A leucine set between an aspartate and a serine, in a loop rich in polar residues, is the most distinctive feature of this site on an MbtH domain protein from unclassified Alphaproteobacteria. The site also takes in a target helix bearing several charged side chains.

Target sequence: MSQLVEFLCKGDHPIEATLREKTREAMKEAVARGHVPIKFTDTRGGTELVVPLDLSRSDLRAIENKNGSSEIRVVGDLTLDYVRVTCVARIDLATLQGEGHLEVR

The starting design is a helical minibinder of 94 residues: NEEEEEYEELYKAAKYFDGNAPLKNVITVLRIALELFKESKSPRRKRQLMKLFFGYAIVFIKSFKKQGGKDEEALEEFLKVYRKFVEAMIEFLQ

Predicted starting complex, target first:
């Protein structure tokens, strides 16, 4: 199995949303389109993924809050290095940074 | 290409539908789509948002029915956002 995938499955890793603009509005657009781009920042060169948003497993309650920092939980299935994985990420809407990990499916 | 994008976006919304999505998540996405539709000045992007909105509306209806069809508050919220989107769409289409 990929050493990268094994690494990202162990514990939580720092992430950032790789939106074209670092704004709450750009995150709203990504959510509406159903794909959230993130980057694991603790790997060599970073690891960029586009997470397909699964509405059944995600928590979007904070996305419409207008009062400061709030967190959303993004969950989705994808493939990295030929390994089928689930990405689970928690993203702070004020900073567009957070923590995430992979789970092998 | 444009037809392929439209099909893929609607397919993705339907594909991630399992009927268990919290109704508030679906309503949230519908409200975001309405907001983006009203703010966009691009006719191409407005057409994309119309397809996204109605795709998620189908997800709401299916989820509402599968979850028992008893959440009257969610239904009222859905109908409000749906009516507003149709009004905005009619102004765009004239």
């Amino acid at each position: 199995m990929s050493q990268l995938v094994e690494f990202l499955c162990k514990g939580d890793h720092p992430i950032e949303a790789t939106l074209r603009e670092k704004t709450r509005e750009a995150m709203k657009e990504a959510v509406a389109r159903g794909h959230v781009p993130i980057k694991f920042t603790d790997t060599r060169g970073g690891t960029e993924l586009v997470v397909p948003l699964d509405l059944s497993r995600s928590d979007l309650r904070a996305i419409e809050n207008k009062n400061g920092s709030s967190e959303i939980r993004v969950v989705g299935d994808l493939t990295l290095d030929y390994v089928r994985v689930t990405c689970v990420a928690r993203i702070d809407l004020a900073t567009l940074q957070g923590e995430g990990h992979l789970e092998v499916r | 290409n444009e037809e392929e994008e439209e099909y893929e976006e609607l397919y993705k919304a339907a594909k991630y539908f399992d009927g268990n999505a919290p109704l508030k998540n679906v309503i949230t996405v519908l409200r975001i789509a309405l907001e983006l539709f009203k703010e966009s000045k691009s006719p191409r992007r407005k057409r994309q948002l119309m397809k996204l909105f109605f795709g998620y509306a189908i997800v709401f209806i299916k989820s509402f029915k599968k979850q028992g069809g008893k959440d009257e508050e969610a239904l009222e919220e859905f109908l409000k956002v749906y009516r507003k989107f149709v009004e905005a769409m009619i102004e765009f289409l004239q």

All structures and effects on binding are computational judgments drawn from a predicted interface, and none is measured.

Round 1 changes the binder's Y to Q at position 16, R to K at position 31 and L to Q at position 36. The result is predicted to bind far worse than the start, with no reliable placement on the target. Originally, Y16 in helix 1 grazes the target loop, while in helix 2, R31 forms a salt bridge with target E64 and L36 rests against target E29. Lysine's shorter reach or glutamine's polarity may disturb these contacts, but the effects cannot be separated.

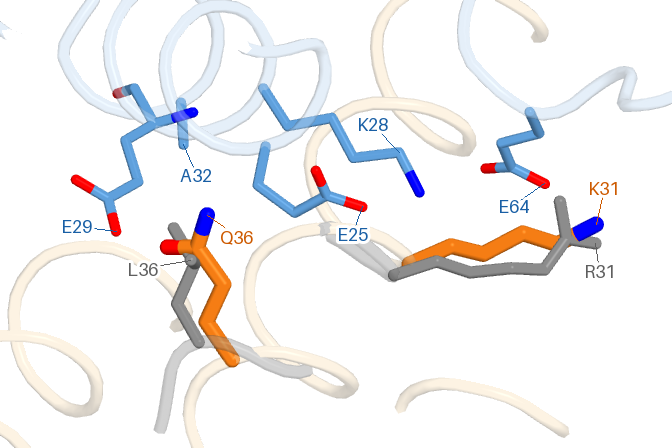
L to Q at position 36 and R to K at position 31, with old side chains gray, new ones orange and target E25, K28, E29, A32 and E64 blue. Throughout, dashed lines are the polar contacts of just the one model drawn; the text follows the consensus of the predictions, so the two can differ.

Round 2 combines Y to F at position 16, N to S at position 20 and R to I at position 45, and is expected to hurt. Binder loop position 20 skims target S56 either way, F16 makes no lasting contact, and I45 in helix 3 gives up a salt bridge to target E29. Whether that bridge accounts for the decline is unresolved.

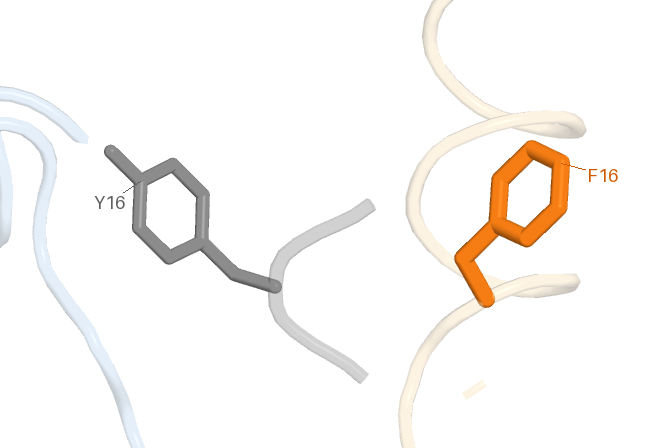
Y to F at position 16, with the old binder overlaid on the new pose and no target residue near enough to draw.

With Y to F at position 16, L to M at position 36 and Y to F at position 56, the modelled interface deteriorates sharply in round 3. No dependable arrangement emerges. Binder Y56, in helix 3, originally lies against target L55 and hydrogen bonds to the backbone of target A32. Loss of its hydroxyl is one possible cause.

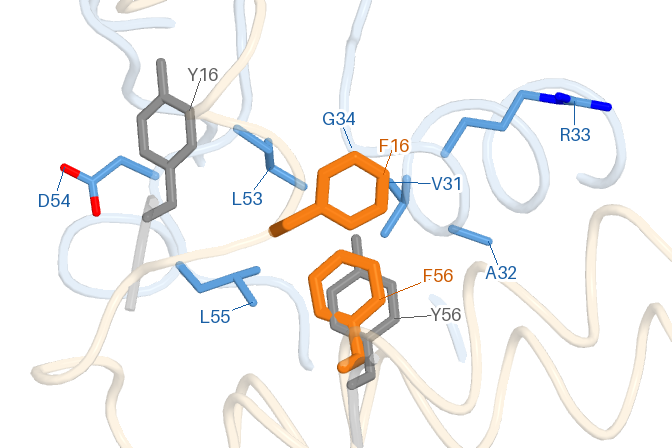
Y to F at positions 56 and 16, with target V31 to G34 and L53 to L55.

Round 4, A to S at position 21, is predicted to destabilize the complex. The binder's loop alanine sits against target L55, whereas serine only brushes target L55 and S56, and binder N25 loses its packing on target L60. A hydroxyl may be a poor neighbour for the leucine here.

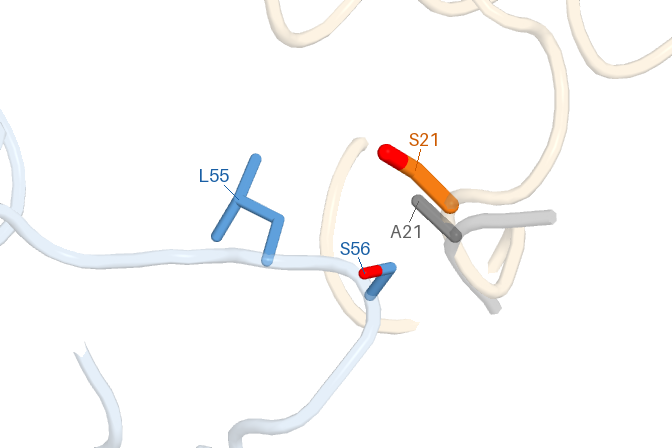
A to S at position 21, beside target L55 and S56.

Round 5 introduces Y to R at position 16, R to N at position 31 and R to Y at position 45, and is predicted to be very harmful. The binder cannot be placed with confidence. Removing the arginines that pair with target E64 and E29 plausibly costs charge complementarity, although the new R16 may also contribute.

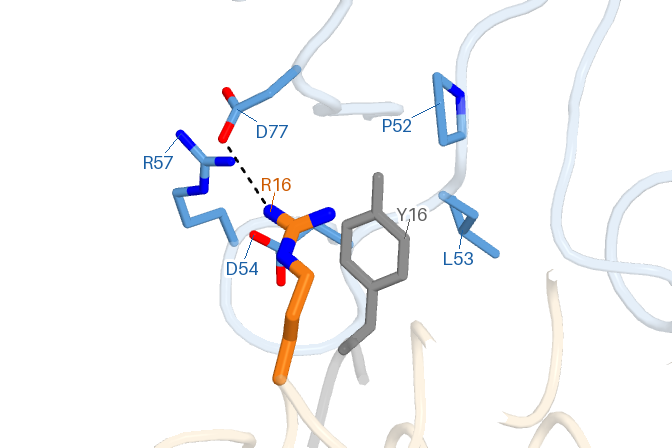
Y to R at position 16, with target P52, L53, D54, R57 and D77.

In round 6, I to Q at position 32 is expected to hurt greatly. The isoleucine, in binder helix 2, nestles among target K28, A32 and I63, and with glutamine the binding mode becomes uncertain. This patch, which can offer the nonpolar stem of the lysine, probably prefers a hydrocarbon to an amide.

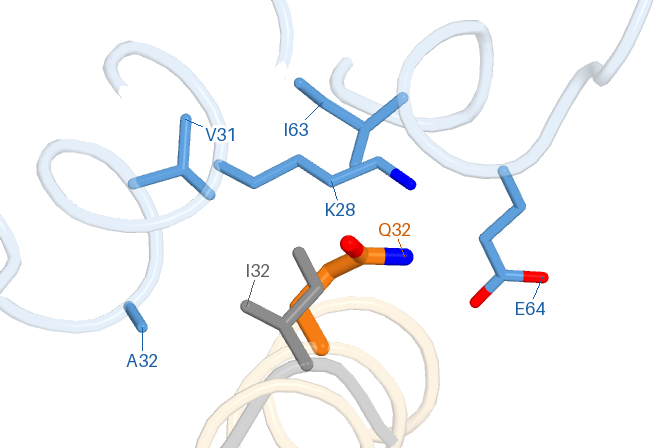
I to Q at position 32, with target K28, V31, A32, I63 and E64.

Round 7 pairs F to N at position 17 with A to I at position 33, and the design is predicted to bind better, becoming the running best. In helix 1, F17 has no persistent contact, but N17 hydrogen bonds to the backbone of target L53 and L55 and packs against L55. A small amide suits the exposed peptide groups of a loop. In helix 2, I33 begins to graze target A32. Binder Y16 also engages target L53 and the D77 backbone, while binder N25 slips off target L60. The contacts suggest that N17 contributes more, but neither mutation is tested alone.

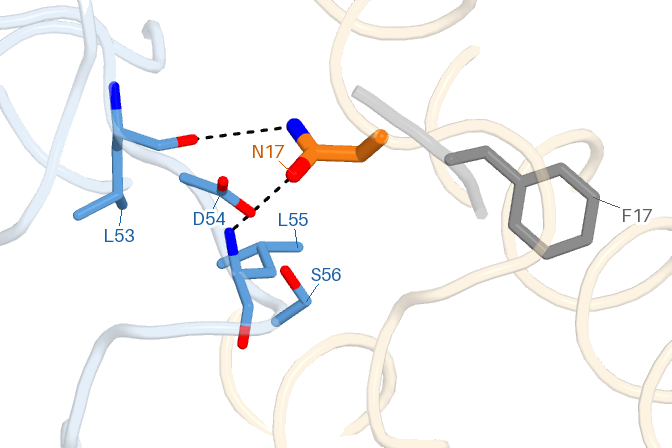
F to N at position 17, with target L53, D54, L55 and S56.

Round 8, R to M at position 31, is predicted to be harmful. Methionine keeps neither the arginine's salt bridge nor its packing with target E64, suggesting that this glutamate favors a long, positively charged partner.

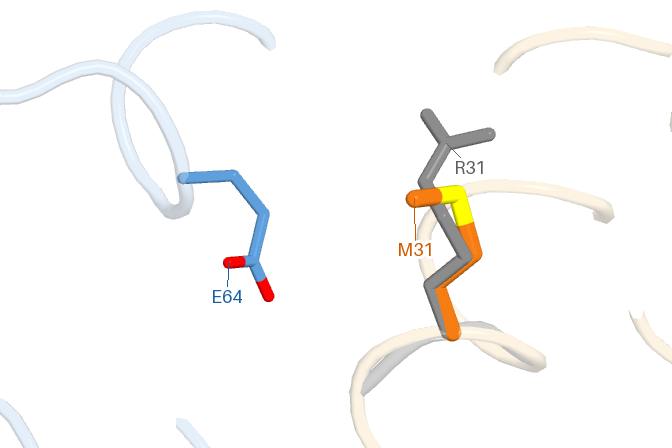
R to M at position 31, with target E64.

Round 9 makes N to L at position 17, V to F at position 26 and E to D at position 35, and the modelled interface deteriorates greatly. The L17 side chain cannot hydrogen bond to the target loop, and binder Y16 loses its hold on target P52, L53 and D77. In helix 2, the shorter D35 drops the salt bridge to target K28. F26 packs against target L55, which valine only skims, but this apparently cannot offset the losses.

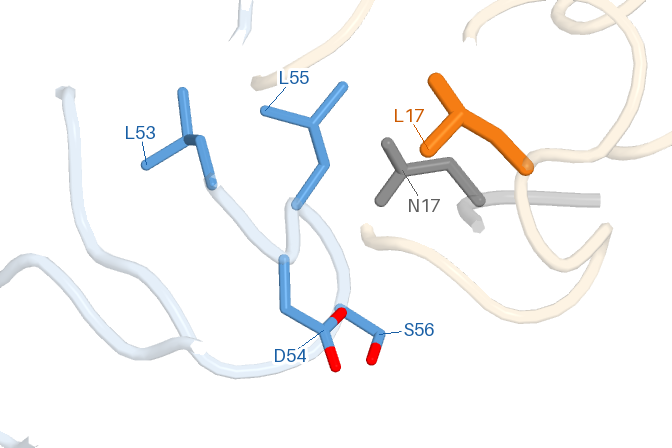
N to L at position 17, with target L53, D54, L55 and S56.

In round 10, P to N at position 22 is predicted to stabilize the complex and is carried forward. The binder's loop proline leans on target L55 and S56, whereas N22 forms a hydrogen bond from its own backbone to that of target L55. Binder N25 also regains target L60. Proline lacks a backbone NH, so the benefit may come from restoring that donor more than from the asparagine side chain.

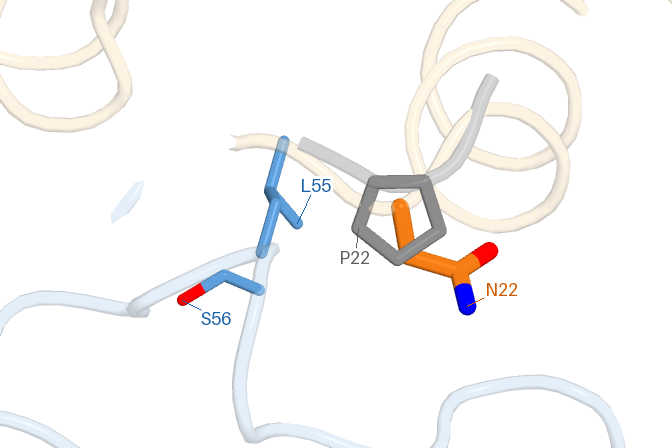
P to N at position 22, beside target L55 and S56.

Round 11, V to I at position 29, is predicted to be harmless but no improvement, and is not kept. This helix 2 valine touches target L55, and isoleucine also reaches target V31 and L60. Elsewhere, binder T28 meets target L60 and binder Y56 regains its bond to target A32. These gains may be cancelled as binder I33 leaves target A32 and binder R45 approaches the like-charged target R33.

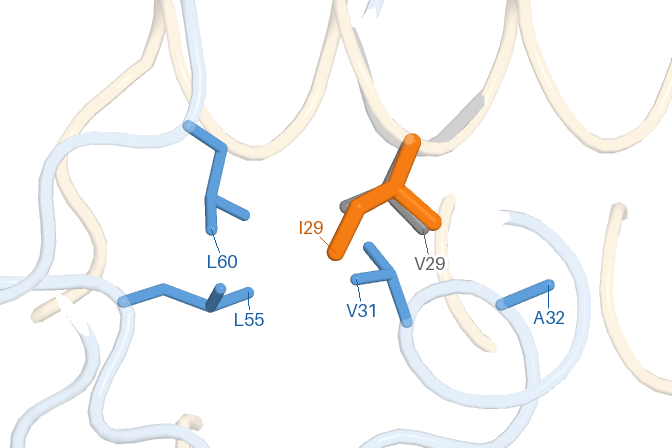
V to I at position 29, with target V31, A32, L55 and L60.

Round 12 joins E to D at position 39 with L to V at position 52, and is predicted to bind worse. Position 39, in helix 2, has no stable contact in either form. In helix 3, L52 grazes target A32 and R33, while valine reaches only A32. Binder L10 gains target R33, but binder I33 leaves target A32 and binder Y16 loses its hydrogen bonds to target D77, so the cost may be indirect.

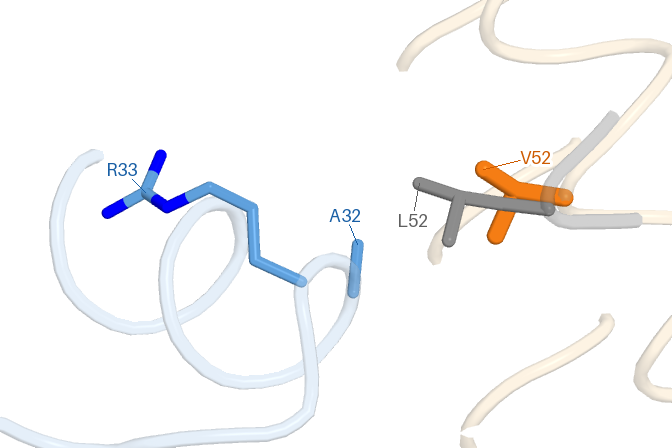
L to V at position 52, with target A32 and R33.

Round 13 applies Y to E at position 16, I to Q at position 32 and R to S at position 45, and is predicted to destabilize the complex severely. Q32 still lies against target K28 and I63, but E16 and S45 lose their target contacts. Binder N17 detaches from the target loop, although binder N22 gains target S56. Repulsion between E16 and target D54 and D77 may add to the cost of a polar residue at position 32.

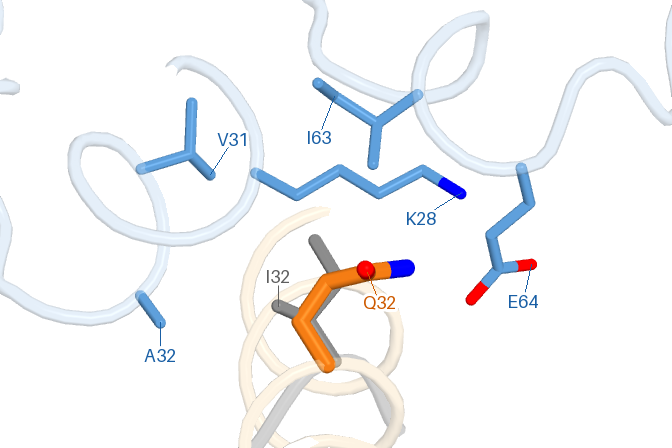
I to Q at position 32, with target K28, V31, A32, I63 and E64.

Round 14 applies L to A at position 10, K to A at position 12 and R to S at position 45, and the modelled interface improves. All three enter the running best. Neither helix 1 position holds the target before or after, as the starting bond from K12 to target H35 has already lapsed, and S45 gives up the salt bridge to target E29. The contacts do not explain the gain, though less positive charge near target R33 is a possibility.

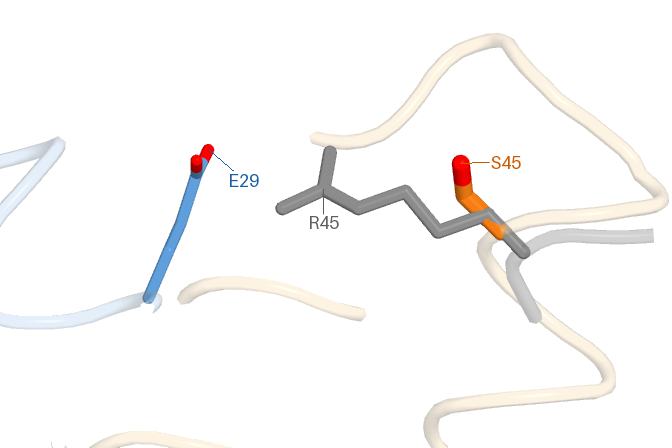
R to S at position 45, with target E29.

In round 15, Y to Q at position 16 is expected to hurt. The tyrosine now lies across target P52, L53 and D54 and hydrogen bonds to the backbone and side chain of target D77. Glutamine retains none of this, and binder I33 and L52 lose their packing on target A32 and R33. The decline may reflect both the missing ring and this wider loosening.

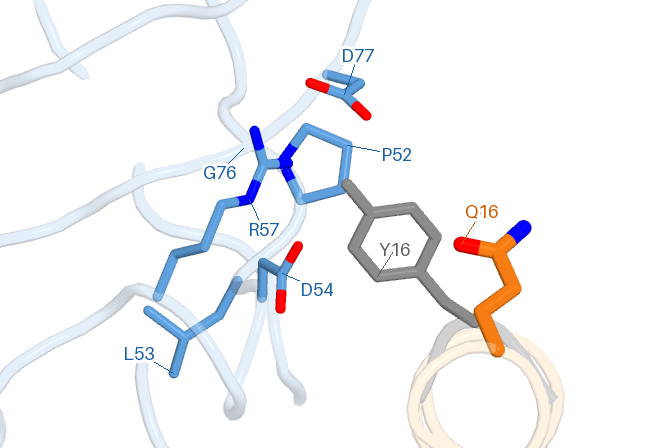
Y to Q at position 16, with target P52, L53, D54, R57, G76 and D77.

Round 16 combines Y to N at position 16, N to S at position 22 and L to A at position 52, and is predicted to bind about as well, leaving the running best unchanged. N16 loses the tyrosine's contacts and A52 leaves target R33, but S22 preserves the backbone bond to target L55. New packing by binder Y7 on target A32 and R33, and by binder A10 on R33, may compensate. Tyrosine therefore appears replaceable in some settings.

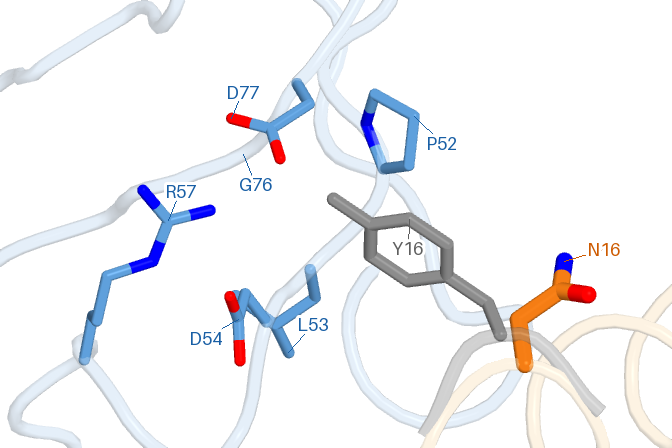
Y to N at position 16, with target P52, L53, D54, R57, G76 and D77.

Round 17, T to I at position 28 with V to L at position 86, is predicted to be neutral and is not kept. In helix 2, I28 extends threonine's contact with target E64 to L60 and R61, perhaps offset by binder R31 losing its packing on E64. Position 86, in helix 4, stays out of the interface.

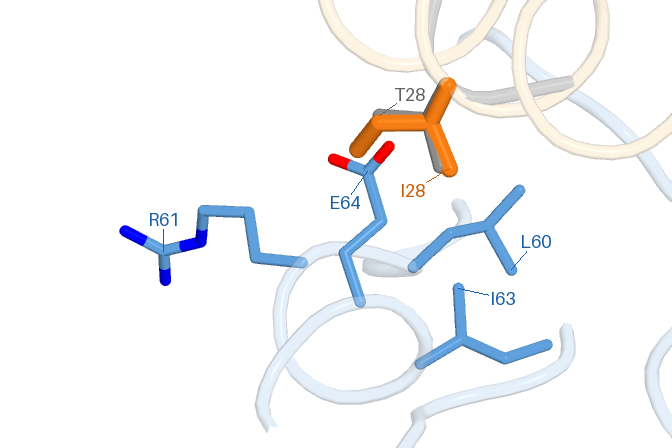
T to I at position 28, with target L60, R61, I63 and E64.

The overall best is the round 14 design, which is predicted to bind far better than the start. It carries A10, A12, N17, N22, I33 and S45.

Final sequence: NEEEEEYEEAYAAAKYNDGNANLKNVITVLRIILELFKESKSPRSKRQLMKLFFGYAIVFIKSFKKQGGKDEEALEEFLKVYRKFVEAMIEFLQ

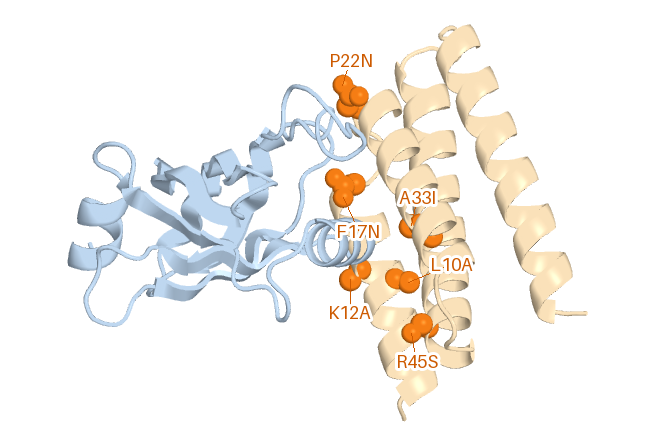
The final complex, with the target pale blue, the binder pale orange and side chains that differ from the start as orange spheres.

The predictions favor a binder that hydrogen bonds to the loop backbone around target L55 while covering its side chain. The amides of binder N17 and N25 supply such bonds, as does the backbone at position 22, where asparagine or serine serves. Binder V29 and Y56 provide the nonpolar cover, and tyrosine at position 16 usefully extends the interface to target P52 and D77, though other packing may substitute. Along binder helix 2, the favored pattern is a hydrophobic I32 against target K28 and I63, with I33 and L36 on the target helix, a long cation at position 31 for target E64, and probably glutamate at position 35 for target K28.

The predictions disfavor glutamine at binder position 32, serine at 21, proline at 22, loss of the charge at 31 and probably a hydrophobic residue at 17. The salt bridge to target E29 appears dispensable, and extra bulk at binder positions 28 and 29 brings no predicted gain.